The target is a gluconolactonase from Burkholderiales, possibly a single domain of it.

Target sequence: MLGHRHSESFKGVNDLTFDARGRLWFTDQGQSGLHDPTGRVLRLDTADGRLDVLLSNAPSPNGLALDAHGAALYLAVTRASAVWRAPLVGQGVSKVGQFQGFFGASGPDGLAVDVDNRLVVGHASLRGAFVLNALGEITHYVRSPVGATVTNVAFRPGTRTLVLVESQTGTVLEADLPAAGLPLFSHS

Starting binder sequence: MEIDDVVKAYMFERENNATQLVIDREGNAELLRFDMSDPEEREEYEELKRRLRERLGDRLRIF

All structures and binding outcomes here are computer predictions rather than measurements.

If the starting binder carried L32T and R33W, would it lose its grip on the target? Yes, its predicted grip loosens sharply. Binder Leu32 rests on target Ser7, while binder Arg33 forms a salt bridge with target Glu8 and a hydrogen bond to the Gly49 backbone. Tryptophan cannot supply that charge, but the variant has no reliable modelled position on the target, so the cause stays open. The starting binder remains the parent sequence, the best design so far, on which each new variant is built.

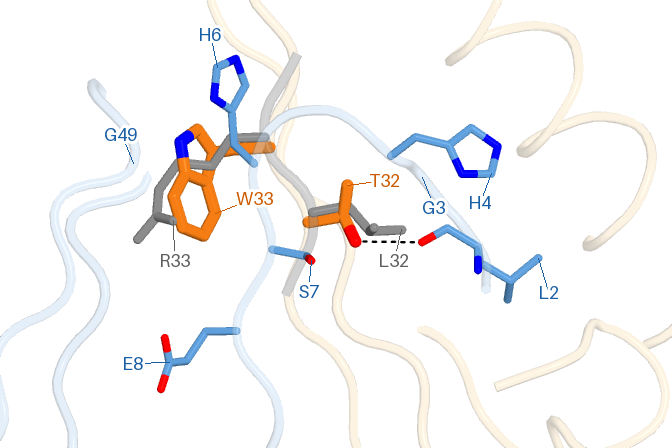
R33W and L32T near target His6, Ser7, Glu8 and Gly49, with old side chains gray, new ones orange and target residues blue. Each close-up shows one of several predicted models, with close polar atoms joined by dashes; the text counts only contacts that most of the models share.

What verdict would you give M1N, F12Q and L21M? Very unfavourable; predicted binding plunges, and no convincing complex forms. Binder Met1 has no steady target contact and Leu21 only grazes the surface, but Phe12 lies against target Phe18, Leu24, Leu44 and Thr46. Putting polar glutamine on this largely hydrophobic patch is the likeliest culprit.

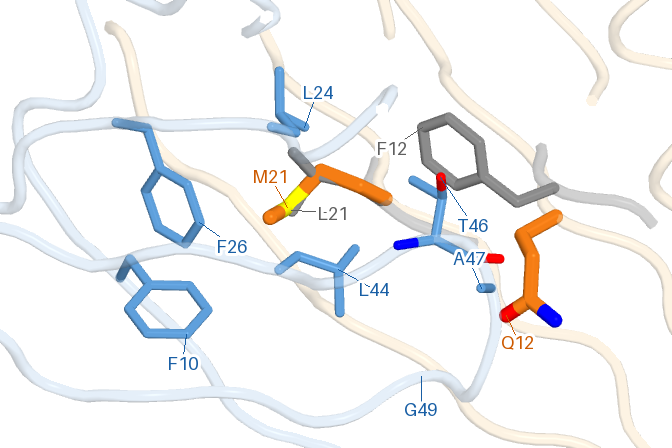
F12Q and L21M near target Phe10, Leu24, Phe26, Leu44 and Thr46.

Do G27L and F34Y compromise binding? Yes, severely, according to the prediction. Binder Gly27, in the third strand, makes backbone hydrogen bonds with target Gly12 and Val13, and Phe34 has no lasting contact. Leucine can make the same backbone bonds, so the contacts do not explain why this variant fails to dock reliably.

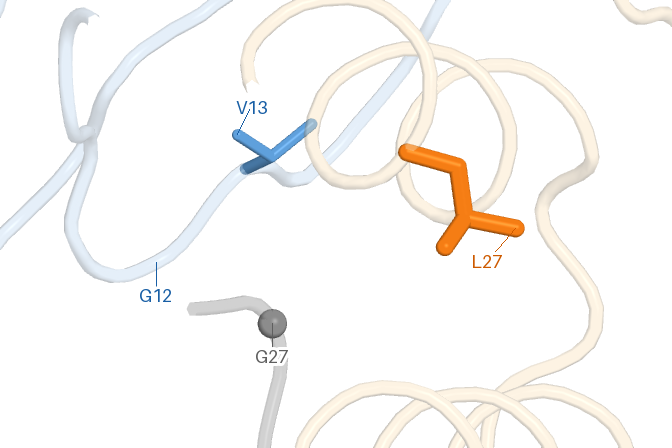
G27L, overlaid on the parent's pose, beside target Gly12 and Val13.

Would a variant with L21M and R33L hold the target less firmly? Yes, its computed hold is far weaker, and its placement is uncertain. Methionine is a modest change at binder position 21, which only brushes target Phe10, Leu16 and Leu24. Leucine at 33 may matter more, since it removes the charge that pairs with target Glu8 and offers little surface in return.

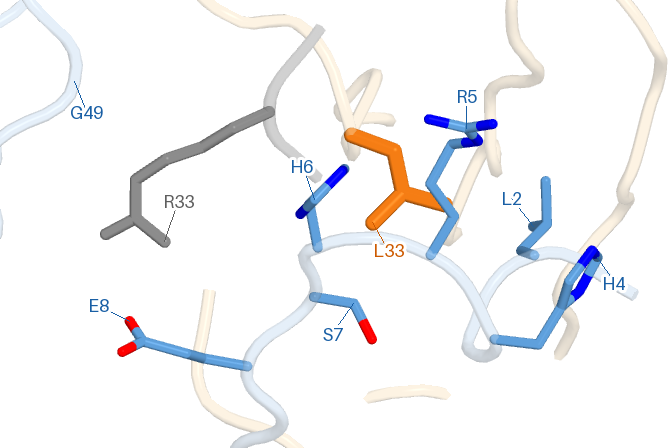
R33L, overlaid on the parent's pose, near target His6, Glu8 and Gly49.

How would you rate I3Y with R33L? Poorly; predicted binding drops steeply, again without a trustworthy pose. Binder Ile3 sits in a loop with no regular target contact. Suspicion therefore falls on the mutation shared with the previous variant, R33L, although it is never tested alone.

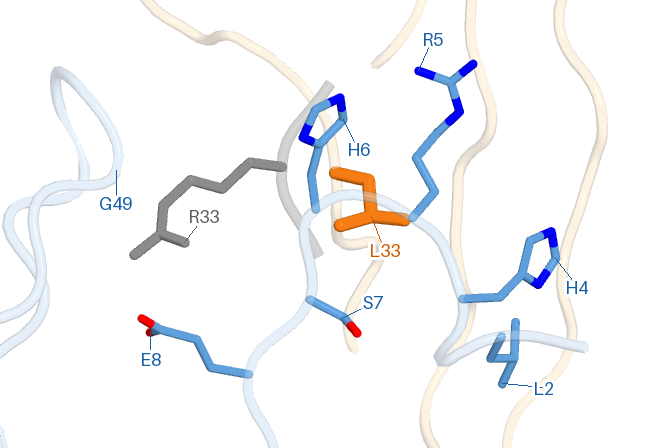
R33L, overlaid on the parent's pose, beside target Ser7, Glu8 and Gly49.

Is binding impaired by N17F, L21F and R33W? No, it is predicted to strengthen, and this variant becomes the parent sequence. In the binder's second strand, Phe17 trades asparagine's hydrogen bond to the target Ala47 backbone for packing on Asp48 and Gly49. Phe21 now settles against target Phe10, Val13, Leu24 and Phe26, a hydrophobic surface that suits a ring.

Binder Trp33 gives up the salt bridge but keeps a bond to the target Gly49 backbone, pairs its own backbone with His6, and covers His6, Ser7, Glu8, Gly49 and Leu51. Binder Leu32 also reaches target His4, while Thr19 and Ile23 lose their packing on target Leu44 and Leu16. Broad aromatic contact seems to outweigh the losses, but the credit belongs to the group, since R33W fared badly with L32T.

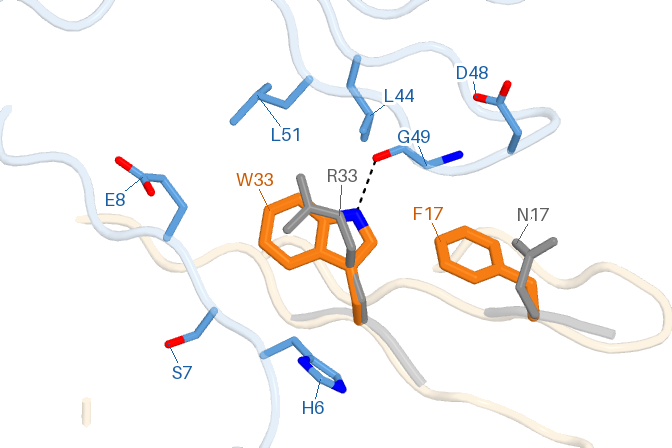
R33W and N17F against target His6, Ser7, Glu8, Asp48, Gly49 and Leu51.

If F12G and A29N were made, would the binder's grip slip? Yes, the predicted loss is large, with no dependable pose. Glycine strips binder position 12 of the ring that covers the hydrophobic patch. Binder Ala29 pairs its backbone with target Phe10 and fits against Phe10 and Val13, where a larger, polar asparagine may also be unwelcome.

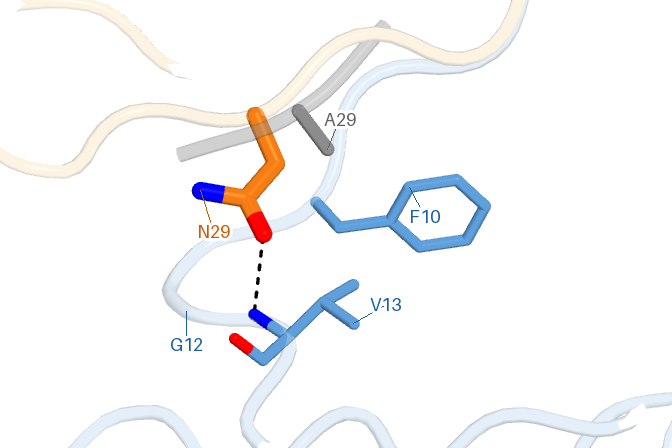
A29N beside target Phe10, Gly12 and Val13.

What is your verdict on F12L and N28E? Strongly unfavourable; computed binding goes down. Binder Leu12 keeps target Thr46 but loses Phe18, Leu24 and Leu44, while Glu28, like the asparagine before it, only skims Phe10 and Lys11. Binder Arg14 also loses a hydrogen bond to target Thr46, and Leu32 leaves His4. Hydrophobicity alone appears insufficient at position 12, which probably needs the ring's reach.

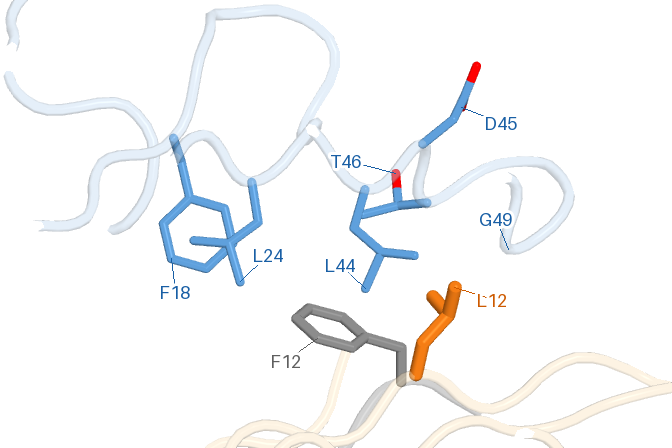
F12L near target Phe18, Leu24, Leu44 and Thr46.

Do N28D and L32T weaken binding? They don't; predicted binding improves, and both enter the parent sequence. Binder Asp28 turns a glancing contact into a salt bridge with target Lys11. Binder Thr32 replaces leucine's packing on target His4 and Ser7 with a hydrogen bond to Ser7, a natural match for a hydroxyl group. Either could drive the gain. L32T and R33W, which did so poorly on the starting binder, now coexist, showing how much the surrounding sequence matters.

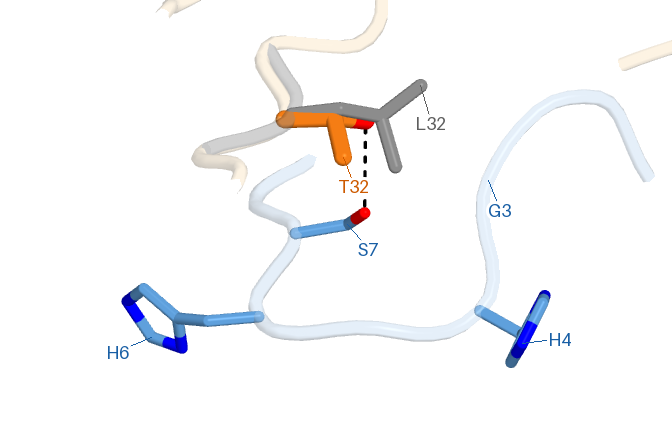
L32T near target His4, His6 and Ser7.

Would G27L, F34Y and F63H loosen the binder's hold? Yes, greatly, in a prediction that finds no secure placement. The first two repeat an earlier losing pair. The third replaces binder Phe63, which leans on target Phe18 from the fourth strand, with a more polar ring that may suit this neighbour less well.

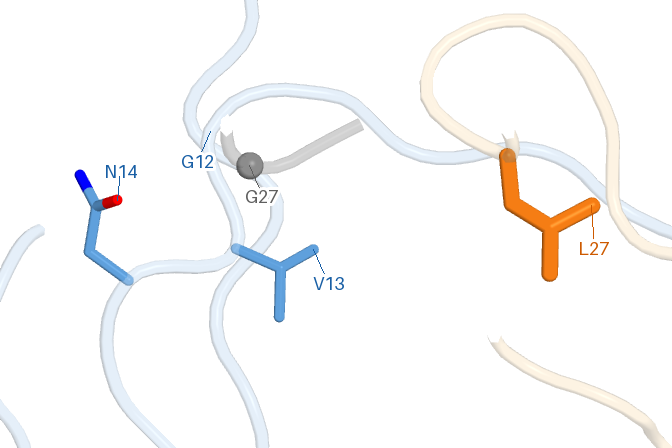
G27L, overlaid on the parent's pose, near target Gly12, Val13 and Asn14.

How would you judge G27L and F63H without F34Y? Very unfavourably; predicted binding is again far below the parent's, and the pose is unresolved. F34Y is thus not needed for the drop. Disturbing binder Phe63's contact with target Phe18 is a plausible cause, but this variant cannot separate it from the change at 27.

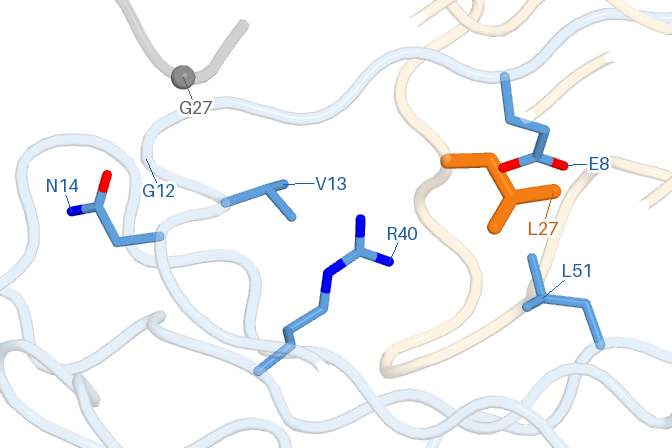
G27L, overlaid on the parent's pose, beside target Gly12, Val13 and Asn14.

Do W33T and E41Q compromise binding? Yes, the modelled damage is heavy. Binder Thr33 merely brushes target Arg5 and His6, losing tryptophan's bonds to the His6 and Gly49 backbones and its packing on Ser7, Glu8 and Leu51. Binder position 41, in the helix, has only marginal contact with target Arg5 before and after. The small side chain at 33 is the more likely cause.

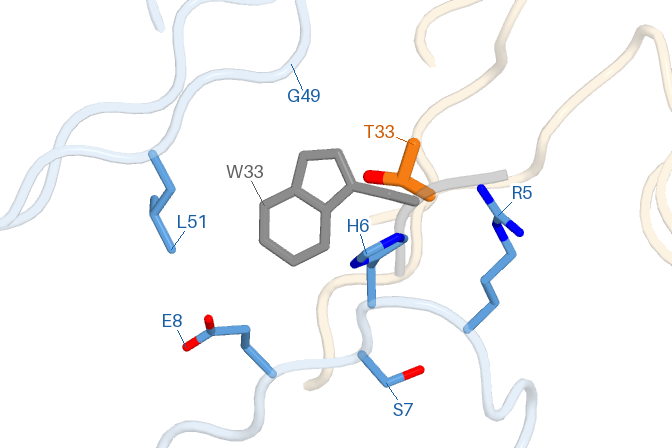
W33T near target Arg5, His6, Ser7, Glu8, Gly49 and Leu51.

If V22K and E40S were introduced, would the binder lose grip? No, its predicted grip stays about the same. Neither binder position, 22 in the second strand or 40 in the helix, keeps steady contact with the target in either form, which probably explains why the changes in charge are tolerated. The parent sequence is retained.

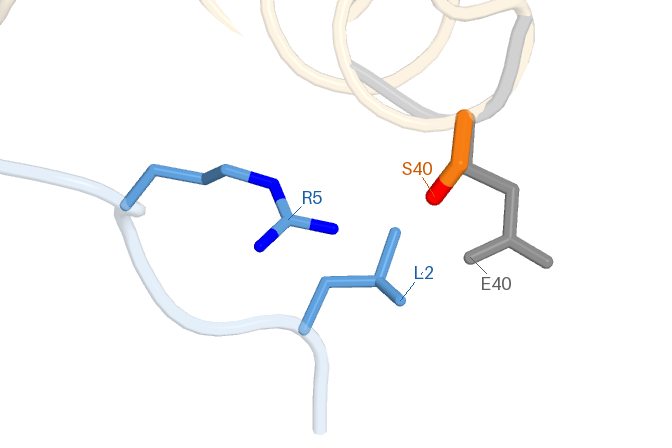
E40S with target Leu2 and Arg5.

What verdict would you give T19E and E44Q? Decidedly unfavourable; predicted binding falls a long way. Binder Glu19 packs on target Leu44, which threonine hardly reached, but this puts a charge against a hydrophobic side chain. Binder Gln44 loses glutamate's salt bridge with target Arg5. Although binder Asp28 gains packing on target Lys11, Trp33 loses Ser7, Glu8 and its bond to Gly49, suggesting that this end of the interface loosens.

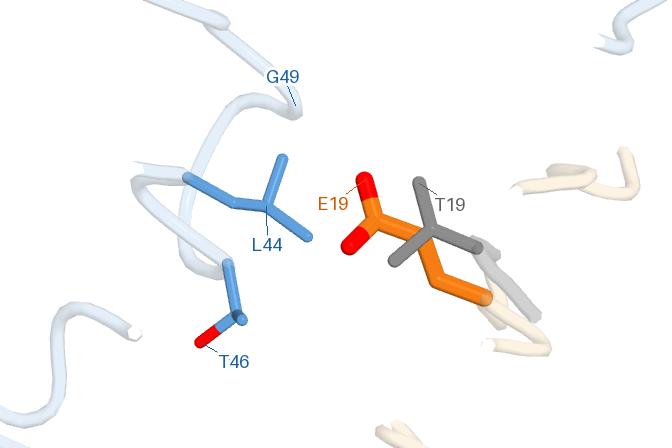
T19E near target Leu44, Thr46 and Gly49.

Does binding suffer with G27L and D28N? No, it is predicted to strengthen, and the variant becomes the parent sequence. Binder Leu27 preserves the backbone bonds to target Gly12 and Val13 and adds packing on Gly12 and Asn14. Binder Asn28, the original residue, gives up the salt bridge with target Lys11. The added packing plausibly pays for that loss. The earlier G27L variants may have suffered from their accompanying mutations or their different parents.

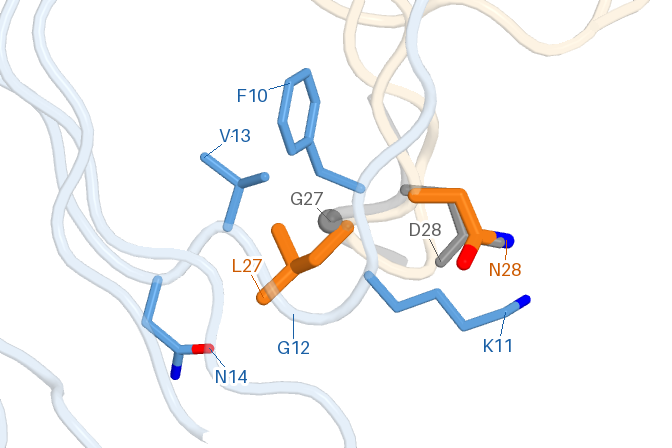
G27L and D28N along target Phe10, Lys11, Gly12, Val13 and Asn14.

Would Y10F, L27E and E41L relax the binder's grip? Yes, drastically; the prediction no longer settles on a pose. Binder Tyr10, which lies on target Leu16 and Phe18, loses its hydroxyl. Charged glutamate replaces the leucine covering target Gly12 and Asn14, and binder position 41 loses its charge near target Arg5. Any of these could contribute.

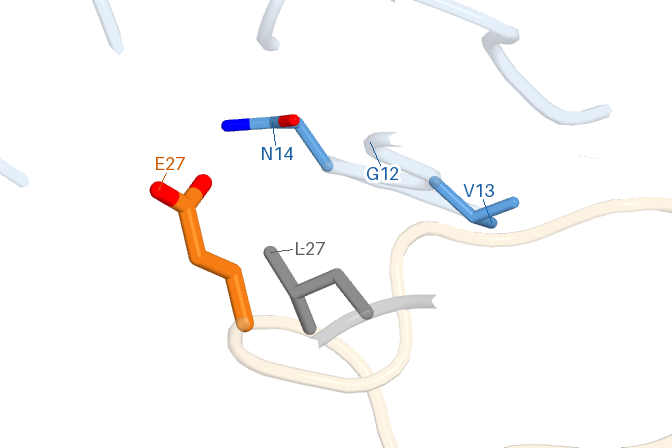
L27E, overlaid on the parent's pose, near target Gly12, Val13 and Asn14.

How would you rate E30R with E44H? Very poorly; computed binding collapses, leaving no credible complex. Binder Glu30 rests on target Ser7, and Glu44 both packs against target Arg5 and forms a salt bridge with it. Removing both negative charges, and reversing one, probably suits this stretch of the target badly.

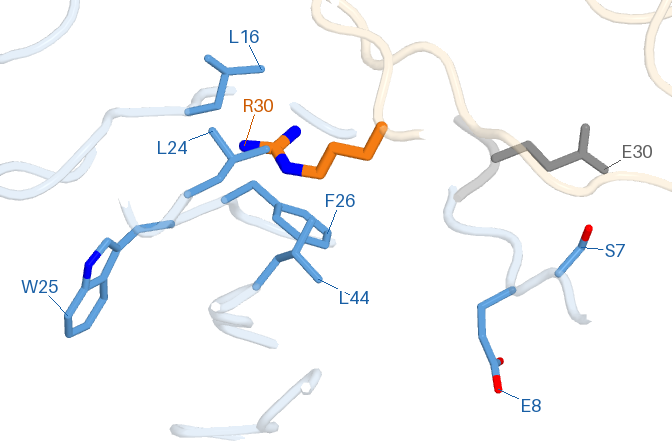
E30R, overlaid on the parent's pose, with target Ser7, Glu8 and Trp25 among the residues drawn.

Do F12H, T19E and E30K compromise binding? Yes, predicted binding is far weaker, and docking is unreliable. Histidine keeps a ring at binder position 12, but a smaller, polar one for the patch around target Leu24. Glu19 again brings charge toward target Leu44, and Lys30 reverses the charge beside target Ser7. All three positions have featured in earlier losses, so none can be singled out.

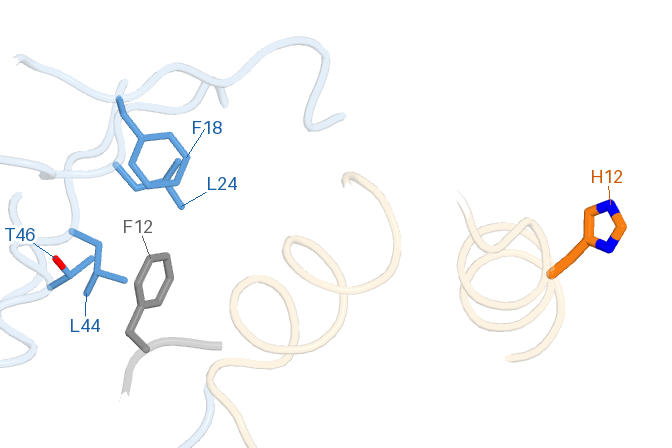
F12H, overlaid on the parent's pose, near target Phe18, Leu24, Leu44 and Thr46.

The best design overall is the parent sequence reached with G27L and D28N. It differs from the start by N17F, L21F, G27L, L32T and R33W, and is predicted to bind far better, with a confidently modelled interface.

Final binder sequence: MEIDDVVKAYMFERENFATQFVIDRELNAELTWFDMSDPEEREEYEELKRRLRERLGDRLRIF

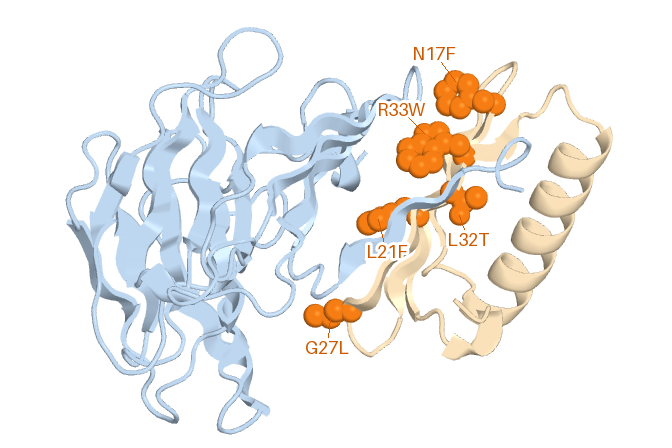
The final complex, with the target pale blue, the binder pale orange and side chains that differ from the start shown as orange spheres.

What does this target want from a binder? The predictions favour a strand that pairs with its exposed backbone, with binder positions 27, 29, 31 and 33 bonding to target Gly12 and Val13, Phe10, Glu8 and His6, respectively. Along that strand they favour leucine at 27, a small alanine at 29, leucine at 31 against target Leu44 and Leu51, threonine at 32 for target Ser7, and a broad tryptophan at 33.

They also favour aromatic cover for the neighbouring surface: binder Phe12 on target Phe18, Leu24, Leu44 and Thr46; Phe21 on Phe10, Leu24 and Phe26; Tyr10 on Leu16 and Phe18; Phe63 on Phe18 and Phe185; and Phe17 on the loop around Asp48. At the edges, binder Arg14 hydrogen-bonds to target Thr46 and binder Glu44 pairs with target Arg5, whereas a salt bridge to target Lys11 appears dispensable.

The changes to avoid, each seen only alongside other mutations, are smaller or polar side chains at binder position 12, leucine or threonine at 33, histidine at 63, glutamate at 19 or 27, positive charge at 30, and loss of the negative charge at 44.